The target is the cytotoxic translational repressor of a toxin-antitoxin stability system from Desulfovibrionaceae.

Target sequence: MTFSPKAKKQKTKLPARIAERLDALRIKIEATGPIQSNILHFGRLQGWPGETYHGHLNKGRPTYVVIWQVEKDSVQVVEVIYAGTHEKAPY

Starting antibody Fv, with heavy (HC) and light (LC) chains each numbered sequentially: VH: EVQLVQSGAEVKKPGSSVKVSCKASGYTFSSSTISWVRQAPGQGLEWMGEIDVFFGFSYYAQKFQGRVTITADESTSTAYMELSSLRSEDTAVYYCAREIMSDDNLDYWGQGTLVTVSS VL: NFMLTQPHSVSESPGKTVTISCTRSSGSIGSNDVQWYQQRPGSAPTTVIYRNDERPSGVPDRFSGSIDSSSNSASLTISGLKTEDEADYYCQSASSDNEDLVFGGGTKLTVL

Modelled complex:
Amino acid sequence: MTFSPKAKKQKTKLPARIAERLDALRIKIEATGPIQSNILHFGRLQGWPGETYHGHLNKGRPTYVVIWQVEKDSVQVVEVIYAGTHEKAPY
Amino acid sequence: EVQLVQSGAEVKKPGSSVKVSCKASGYTFSSSTISWVRQAPGQGLEWMGEIDVFFGFSYYAQKFQGRVTITADESTSTAYMELSSLRSEDTAVYYCAREIMSDDNLDYWGQGTLVTVSS
Amino acid sequence: NFMLTQPHSVSESPGKTVTISCTRSSGSIGSNDVQWYQQRPGSAPTTVIYRNDERPSGVPDRFSGSIDSSSNSASLTISGLKTEDEADYYCQSASSDNEDLVFGGGTKLTVL
């Protein structure tokens, strides 16, 4: 699993607790695939290209969310395209 | 149908440790946070810490930092709280409680475990 | 973190209305949702209000919750008091910084 250039930059700005959770999610996606139905507020983003999923990294305020996308024609390649506050999320 | 069943009452000496278990059933354990809350006799509720089972991280109230360890075993759907260096003021009923919603609501509670610390 | 302050006790007659306050010491009461729990003697707490004003299934509509930003407080209101409402009541919120849960000191409700 990879991070887009934007998401890499966003990750460096996350609080330490949130960054740890994002790393744990990456390990889970690498181990069991992109469908992580047990993460808080898991869902597939309707109207987005391909298989695009999201979930919450915390319950507090601000709420941090992550968006990840399965690369076209490769279910083995998953890219995080957003990691930041719910307020600034592109959905 | 959601149940949290805790281990039985314990009597402990000062300076020892106690480990309380909380077995969950009736829901997907890995999608929850389990909090531990204690209540000394005649006193209010005091949050000790939690484990986010999905991410596998535990967090503790500052008062208990260094004395409490909260863990989970997904294979048995069981959370544990261990409190070390026990003192008489640790005599309390210890509750586990589930948190599923983003609103920090403890929607299901265990029956409580009385831990008595006496010399 | 902050503290949540509740009156130690309140009492009122059956059929009347009681309001239990929960005042936040620092930061805004509106920064985090407030829950209310009922605890009867010898039992675990149960939720009567969550998300400031929502009732779980099975909780009567005579239980209501509110937030007042001017007093920096939450309130639990119980109308049409019944003797079965005699219990301890706790408000609870969370810290935005580290997600610690914070309980109020509790209020003993006596129904006379």

Every structure and effect described here comes from a computed prediction, not a measurement.

## Round 1: LC 96

Q: What does LC S96D do in CDR-L3?

A: It scores far below the starting design. LC Ser96 only grazes target Arg61. An acid might seem to suit that neighbour, but the variant cannot be placed reliably, and the contacts do not explain why.

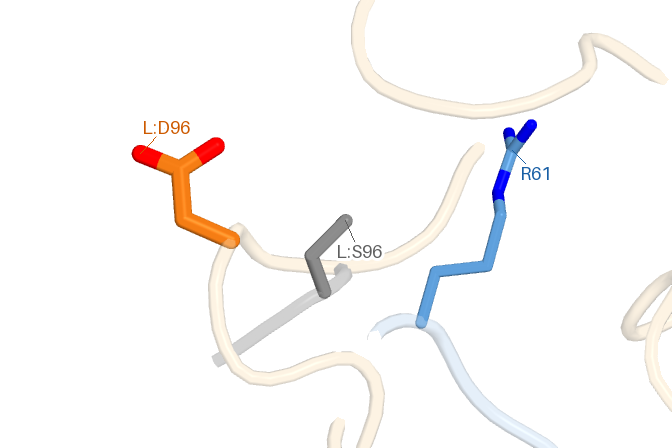
LC S96D beside target Arg61, with the old side chain gray, the new one orange and target residues blue. The close-ups each come from a single predicted structure, whose polar contacts are dashed; a bond that most other predictions lack is treated as absent in the text.

## Round 2: HC 54 and 55, LC 98

Q: How do HC F54R and F55Y in CDR-H2 fare with LC N98S in CDR-L3?

A: They are expected to reduce affinity sharply. HC Phe54 rests against target Leu25, Lys28, Asn38 and Ile39, and HC Phe55 against target Arg21, Ile39 and Leu57. LC Asn98 makes a backbone hydrogen bond to target Arg17. Added polarity may suit the greasy patch poorly, though the new pose is uncertain.

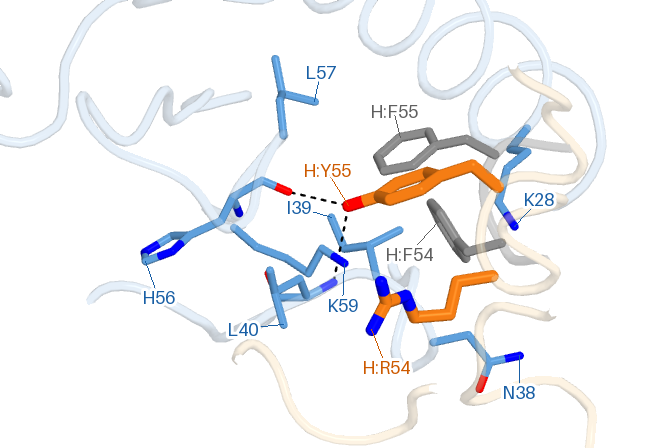
HC F54R and F55Y among target Lys28, Asn38, Ile39 and Leu57.

## Round 3: HC 50 and 52, LC 98

Q: What about HC E50D and D52G with LC N98L?

A: The trio scores far below the start. The two CDR-H2 acids only brush target Lys59 and Arg21, respectively. Glycine could loosen the loop, and leucine removes a polar group near target Arg17, but no dependable structure settles the cause.

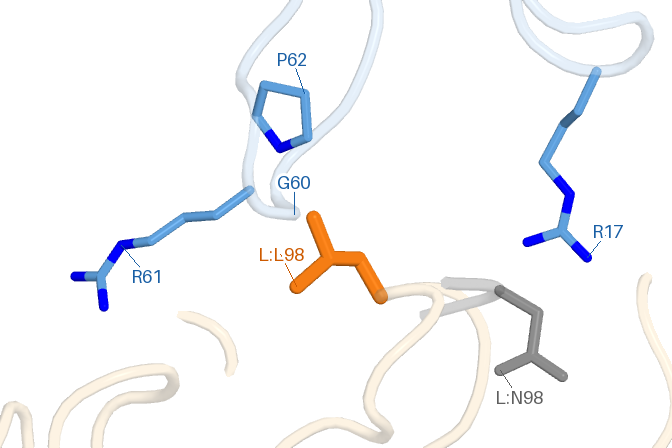
LC N98L, laid onto the earlier design's pose, near target Arg17 and Arg61.

## Round 4: HC 59, LC 31

Q: What follows from HC Y59E with LC S31W?

A: Predicted affinity falls steeply. In CDR-H2, HC Tyr59 lies against target Arg17 and Arg21 and hydrogen-bonds to the latter. In CDR-L1, LC Ser31 makes a backbone hydrogen bond to target Arg61. Either the lost ring or tryptophan's bulk could be responsible; the new arrangement is unresolved.

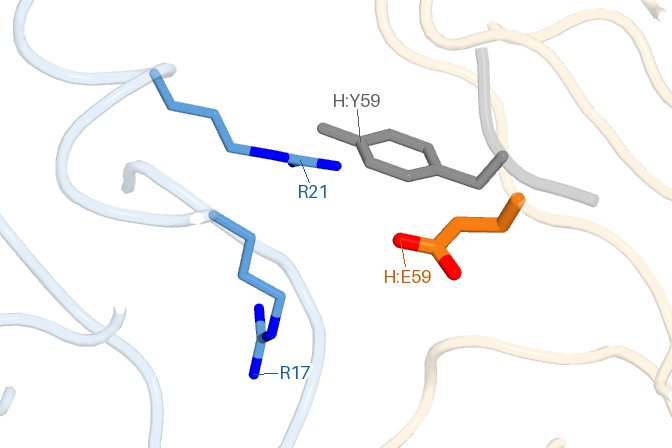
HC Y59E beside target Arg17 and Arg21.

## Round 5: HC 57, LC 31

Q: And if LC S31W comes with HC F57H?

A: This also scores far below the start. HC Phe57, in CDR-H2, covers Glu20, Arg21 and Ala24 on a target helix, and histidine is more polar. With no reliable pose, and the tryptophan never tried alone, neither swap can be singled out.

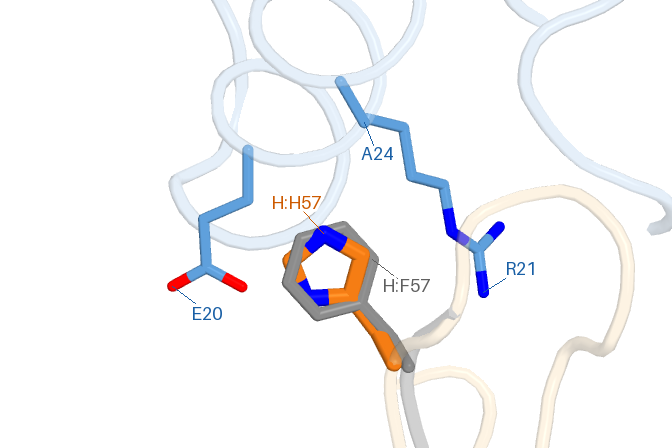
HC F57H against target Glu20, Arg21 and Ala24.

## Round 6: HC 55, 99 and 104

Q: Where do HC F55D, E99Q and D104E leave the design?

A: Far below the start, with its placement in doubt. In CDR-H3, HC Glu99 forms a salt bridge with target Lys59, which HC Asp104 scarcely reaches. Glutamine gives up that charge pairing, while HC Asp55 brings charge to a hydrophobic site. Either could be costly.

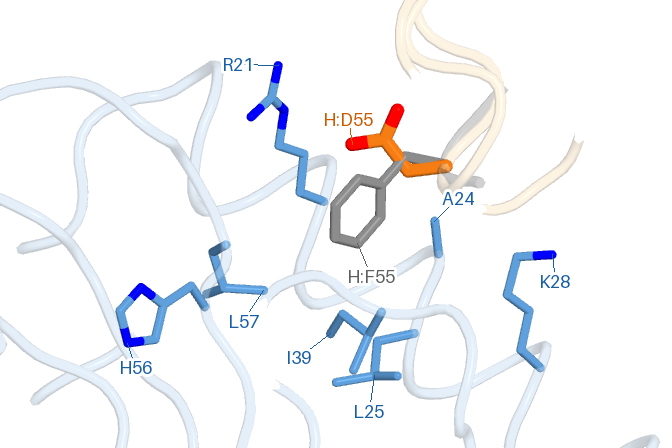
HC F55D, laid onto the earlier design's pose, near target Arg21, Ile39 and Leu57.

## Round 7: HC 31

Q: What does HC S31D do in CDR-H1?

A: It is expected to reduce affinity greatly. HC Ser31 sits against target Asn38. A larger, charged side chain may not fit there, though the variant's structure is too uncertain to say.

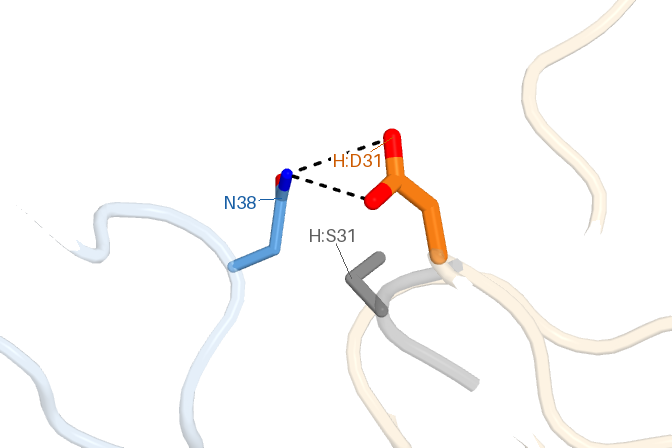
HC S31D beside target Asn38.

## Round 8: HC 57 and 103

Q: How does HC F57I fare with HC D103G?

A: The pair scores above the start and becomes the current lead. HC Ile57 keeps target Glu20 and Arg21, while HC Phe55 picks up target Ala24. HC Ser31 trades packing on target Asn38 for a hydrogen bond to its backbone. HC Ser30 loses its bond to that asparagine, and HC Glu99 its packing on target Lys59. HC 103, in CDR-H3, has no lasting contact before or after. The loops seem to settle differently, through either swap or both.

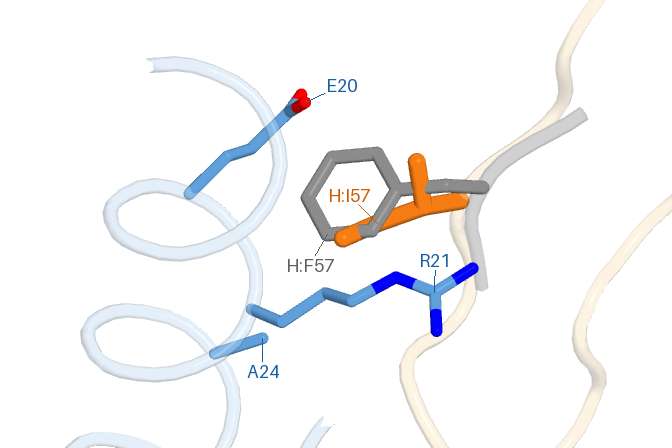
HC F57I against target Glu20, Arg21 and Ala24.

## Round 9: HC 101

Q: What comes of HC M101P in CDR-H3?

A: It scores level with the current lead and is not kept. Methionine leans on target Leu40, whereas proline only skims Leu40 and Lys59. That packing may matter little, or proline's rigidity may offset its loss.

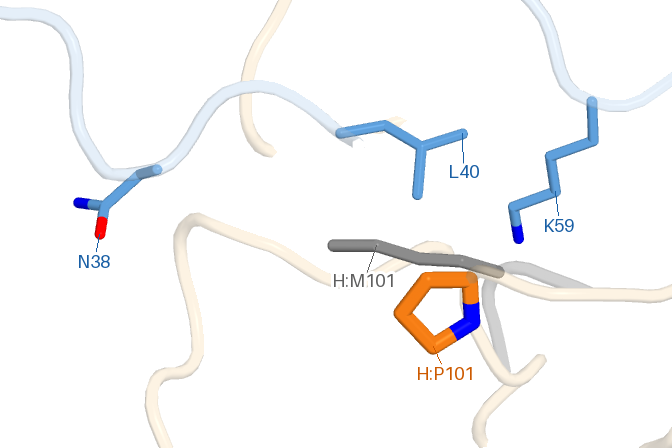
HC M101P near target Asn38, Leu40 and Lys59.

## Round 10: HC 52, 57 and 103

Q: What if HC D52I accompanies the reversions HC I57F and G103D?

A: The result scores below the current lead. There, HC Asp52 forms a salt bridge with target Arg21, which isoleucine hardly reaches. Contacts at target Ala24 and Asn38 return to their starting pattern. Undoing round 8 could account for the drop, so isoleucine's own effect is unknown.

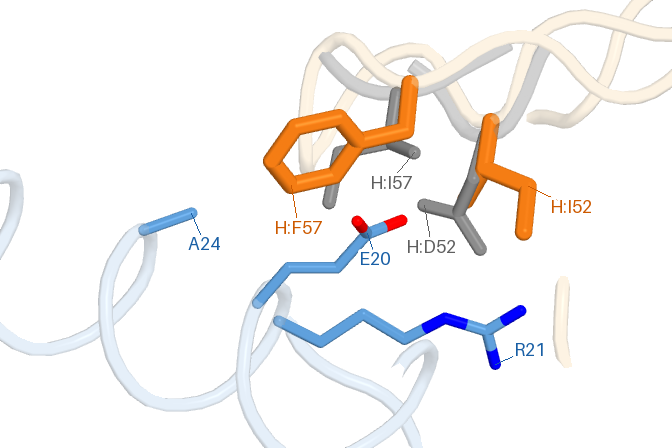
HC I57F and D52I near target Glu20, Arg21 and Ala24.

## Round 11: HC 55 and 101

Q: What do HC F55I and M101T bring?

A: A large loss in predicted affinity. HC Phe55 spans target Arg21, Ala24, Ile39 and Leu57, while HC Met101 meets target Leu40. The new pose is unreliable, but since HC 101 tolerates proline, the missing ring is the likelier cause.

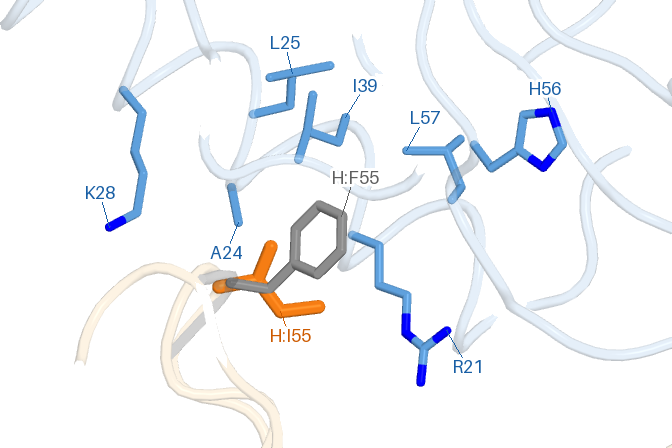
HC F55I among target Arg21, Ala24, Ile39 and Leu57.

## Round 12: HC 28 and 55

Q: How about HC T28L with F55V?

A: They score far below the current lead. HC Thr28, in CDR-H1, only grazes target Asn38. Valine is hydrophobic but probably too short to replace HC Phe55, although no clear pose confirms this.

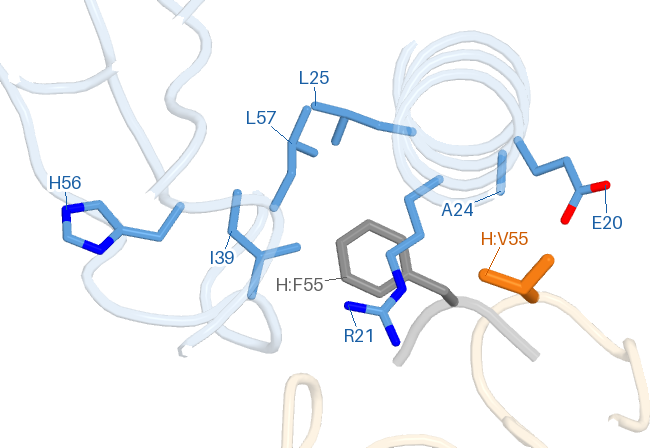
HC F55V among target Arg21, Ala24, Ile39 and Leu57.

## Round 13: HC 54 and 57

Q: What happens with HC F54V and I57E?

A: Together they are expected to reduce affinity markedly. Valine likely covers less of target Leu25 and Ile39, and glutamate could be repelled by target Glu20. Their actual positions remain uncertain.

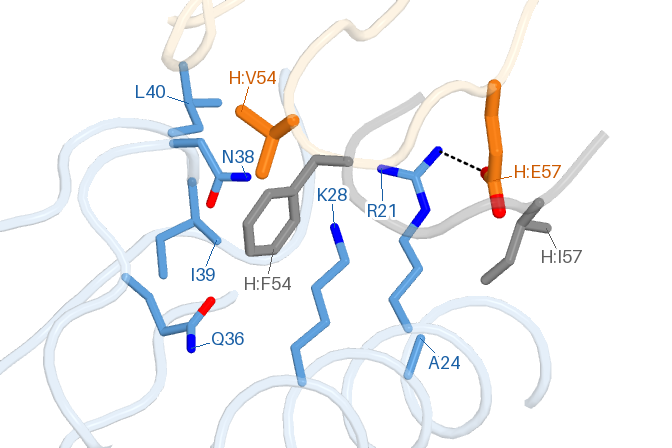
HC F54V and I57E near target Arg21, Lys28, Asn38 and Ile39.

## Round 14: HC 57

Q: Where does HC I57L land?

A: About even with the current lead, so isoleucine stays. Both isomers lie against target Glu20 and Arg21, suggesting that the exact branching matters little.

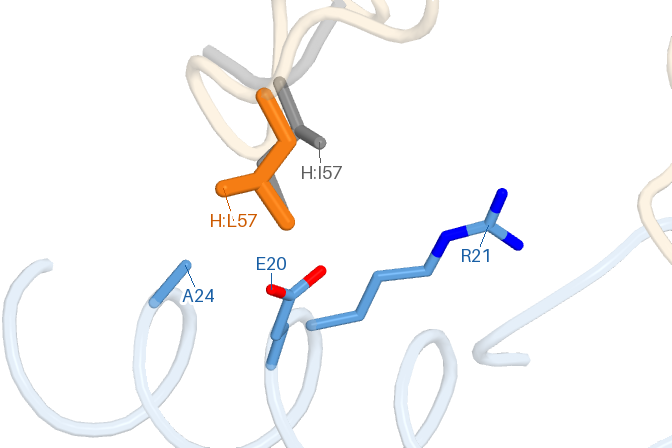
HC I57L against target Glu20, Arg21 and Ala24.

## Round 15: HC 55 and 57

Q: What do HC F55W and I57Y do?

A: They score far below the current lead, with no settled pose. Both positions meet target Arg21, so two enlarged side chains may crowd each other against its helix.

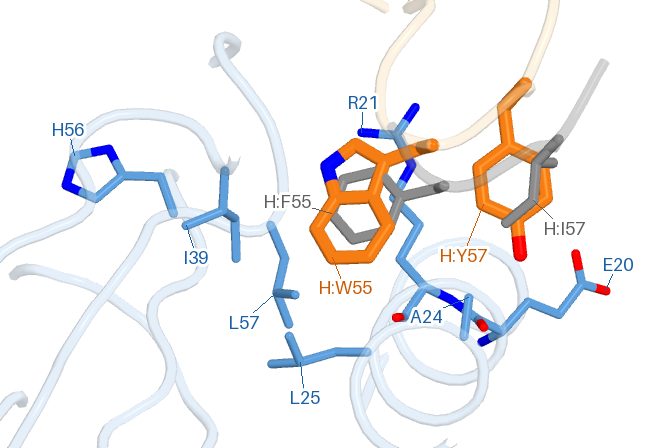
HC F55W and I57Y near target Glu20, Arg21, Ala24 and Ile39.

## Round 16: HC 102, LC 97 and 98

Q: How does HC S102E fare with LC D97T and N98D?

A: The set is expected to enhance affinity and joins the current lead. In CDR-H3, HC Glu102 hydrogen-bonds to target His41, where the shorter serine has no steady contact in the preceding lead. LC 97 stays unengaged. LC Asp98 retains the packing and backbone hydrogen bond with target Arg17 and adds a complementary charge. Either new acid could help, but no swap is isolated.

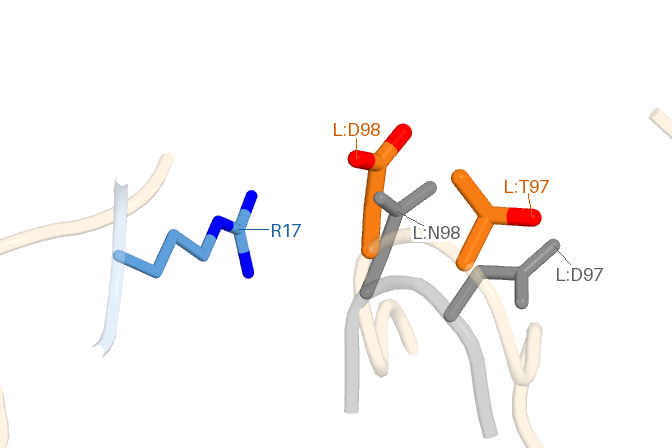
LC N98D and D97T near target Arg17.

## Round 17: HC 55 and 57

Q: What results from HC F55D with I57A?

A: Predicted affinity drops far below that of the current lead. Aspartate presumably suits target Ile39 and Leu57 poorly, and alanine offers little surface to target Glu20 and Arg21. The complex cannot be modelled reliably.

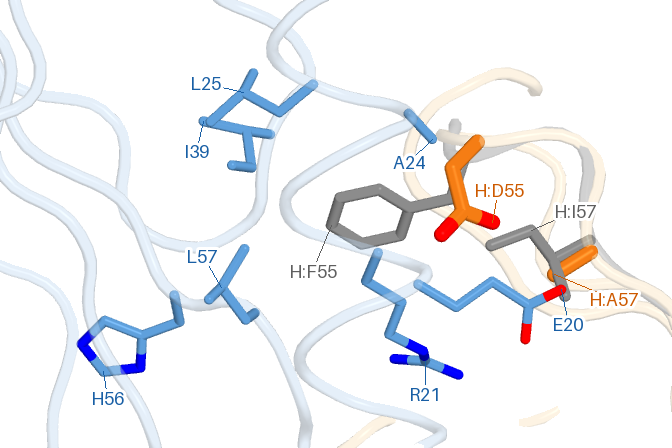
HC F55D and I57A, laid onto the earlier design's pose, near target Glu20, Arg21, Ile39 and Leu57.

## Round 18: HC 52

Q: What does HC D52L do alone?

A: It scores above the current lead and is kept. The salt bridge to target Arg21 gives way to packing on the same residue. Arginine offers a hydrocarbon stem as well as a charge, and leucine's shape may reach it better than isoleucine's does in round 10.

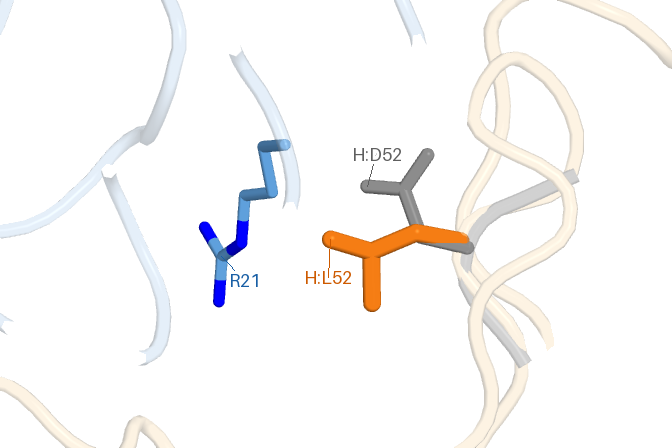
HC D52L beside target Arg21.

## What the target wants

The best design comes from round 18 and scores far above the start. It carries HC D52L, F57I, S102E and D103G with LC D97T and N98D.

Final sequence: VH: EVQLVQSGAEVKKPGSSVKVSCKASGYTFSSSTISWVRQAPGQGLEWMGEILVFFGISYYAQKFQGRVTITADESTSTAYMELSSLRSEDTAVYYCAREIMEGDNLDYWGQGTLVTVSS VL: NFMLTQPHSVSESPGKTVTISCTRSSGSIGSNDVQWYQQRPGSAPTTVIYRNDERPSGVPDRFSGSIDSSSNSASLTISGLKTEDEADYYCQSASSTDEDLVFGGGTKLTVL

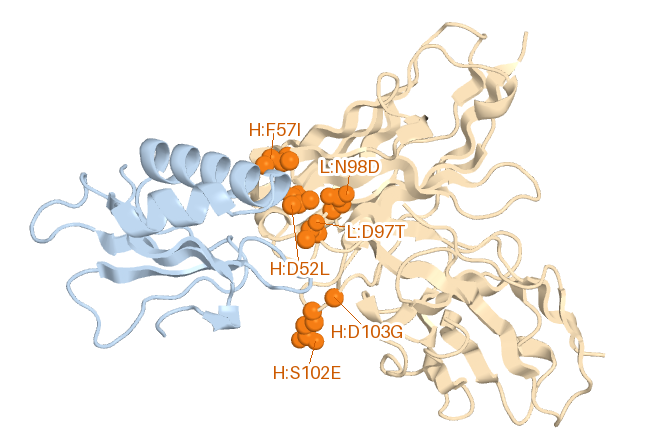
The final complex, with the target pale blue, the binder pale orange and side chains that differ from the start as orange spheres.

The predictions favor a hydrophobic CDR-H2. HC Phe54 and Phe55 cover the patch around target Leu25, Ile39 and Leu57, while HC Leu52, Tyr59 and isoleucine or leucine at HC 57 surround target Arg21.

They also favor acids at particular places around that core. In the final model, LC Asp98 and Asp100 pair with target Arg17, LC Glu99 with target Arg21, and framework HC Glu74 with target Lys28.

Acids do not suit every site: aspartate in place of HC Ser31 or LC Ser96 alone sharply lowers predicted affinity. The predictions also argue against replacing HC Phe54 or Phe55, or placing tryptophan at LC 31. Every such variant scores far lower, although each carries other swaps too.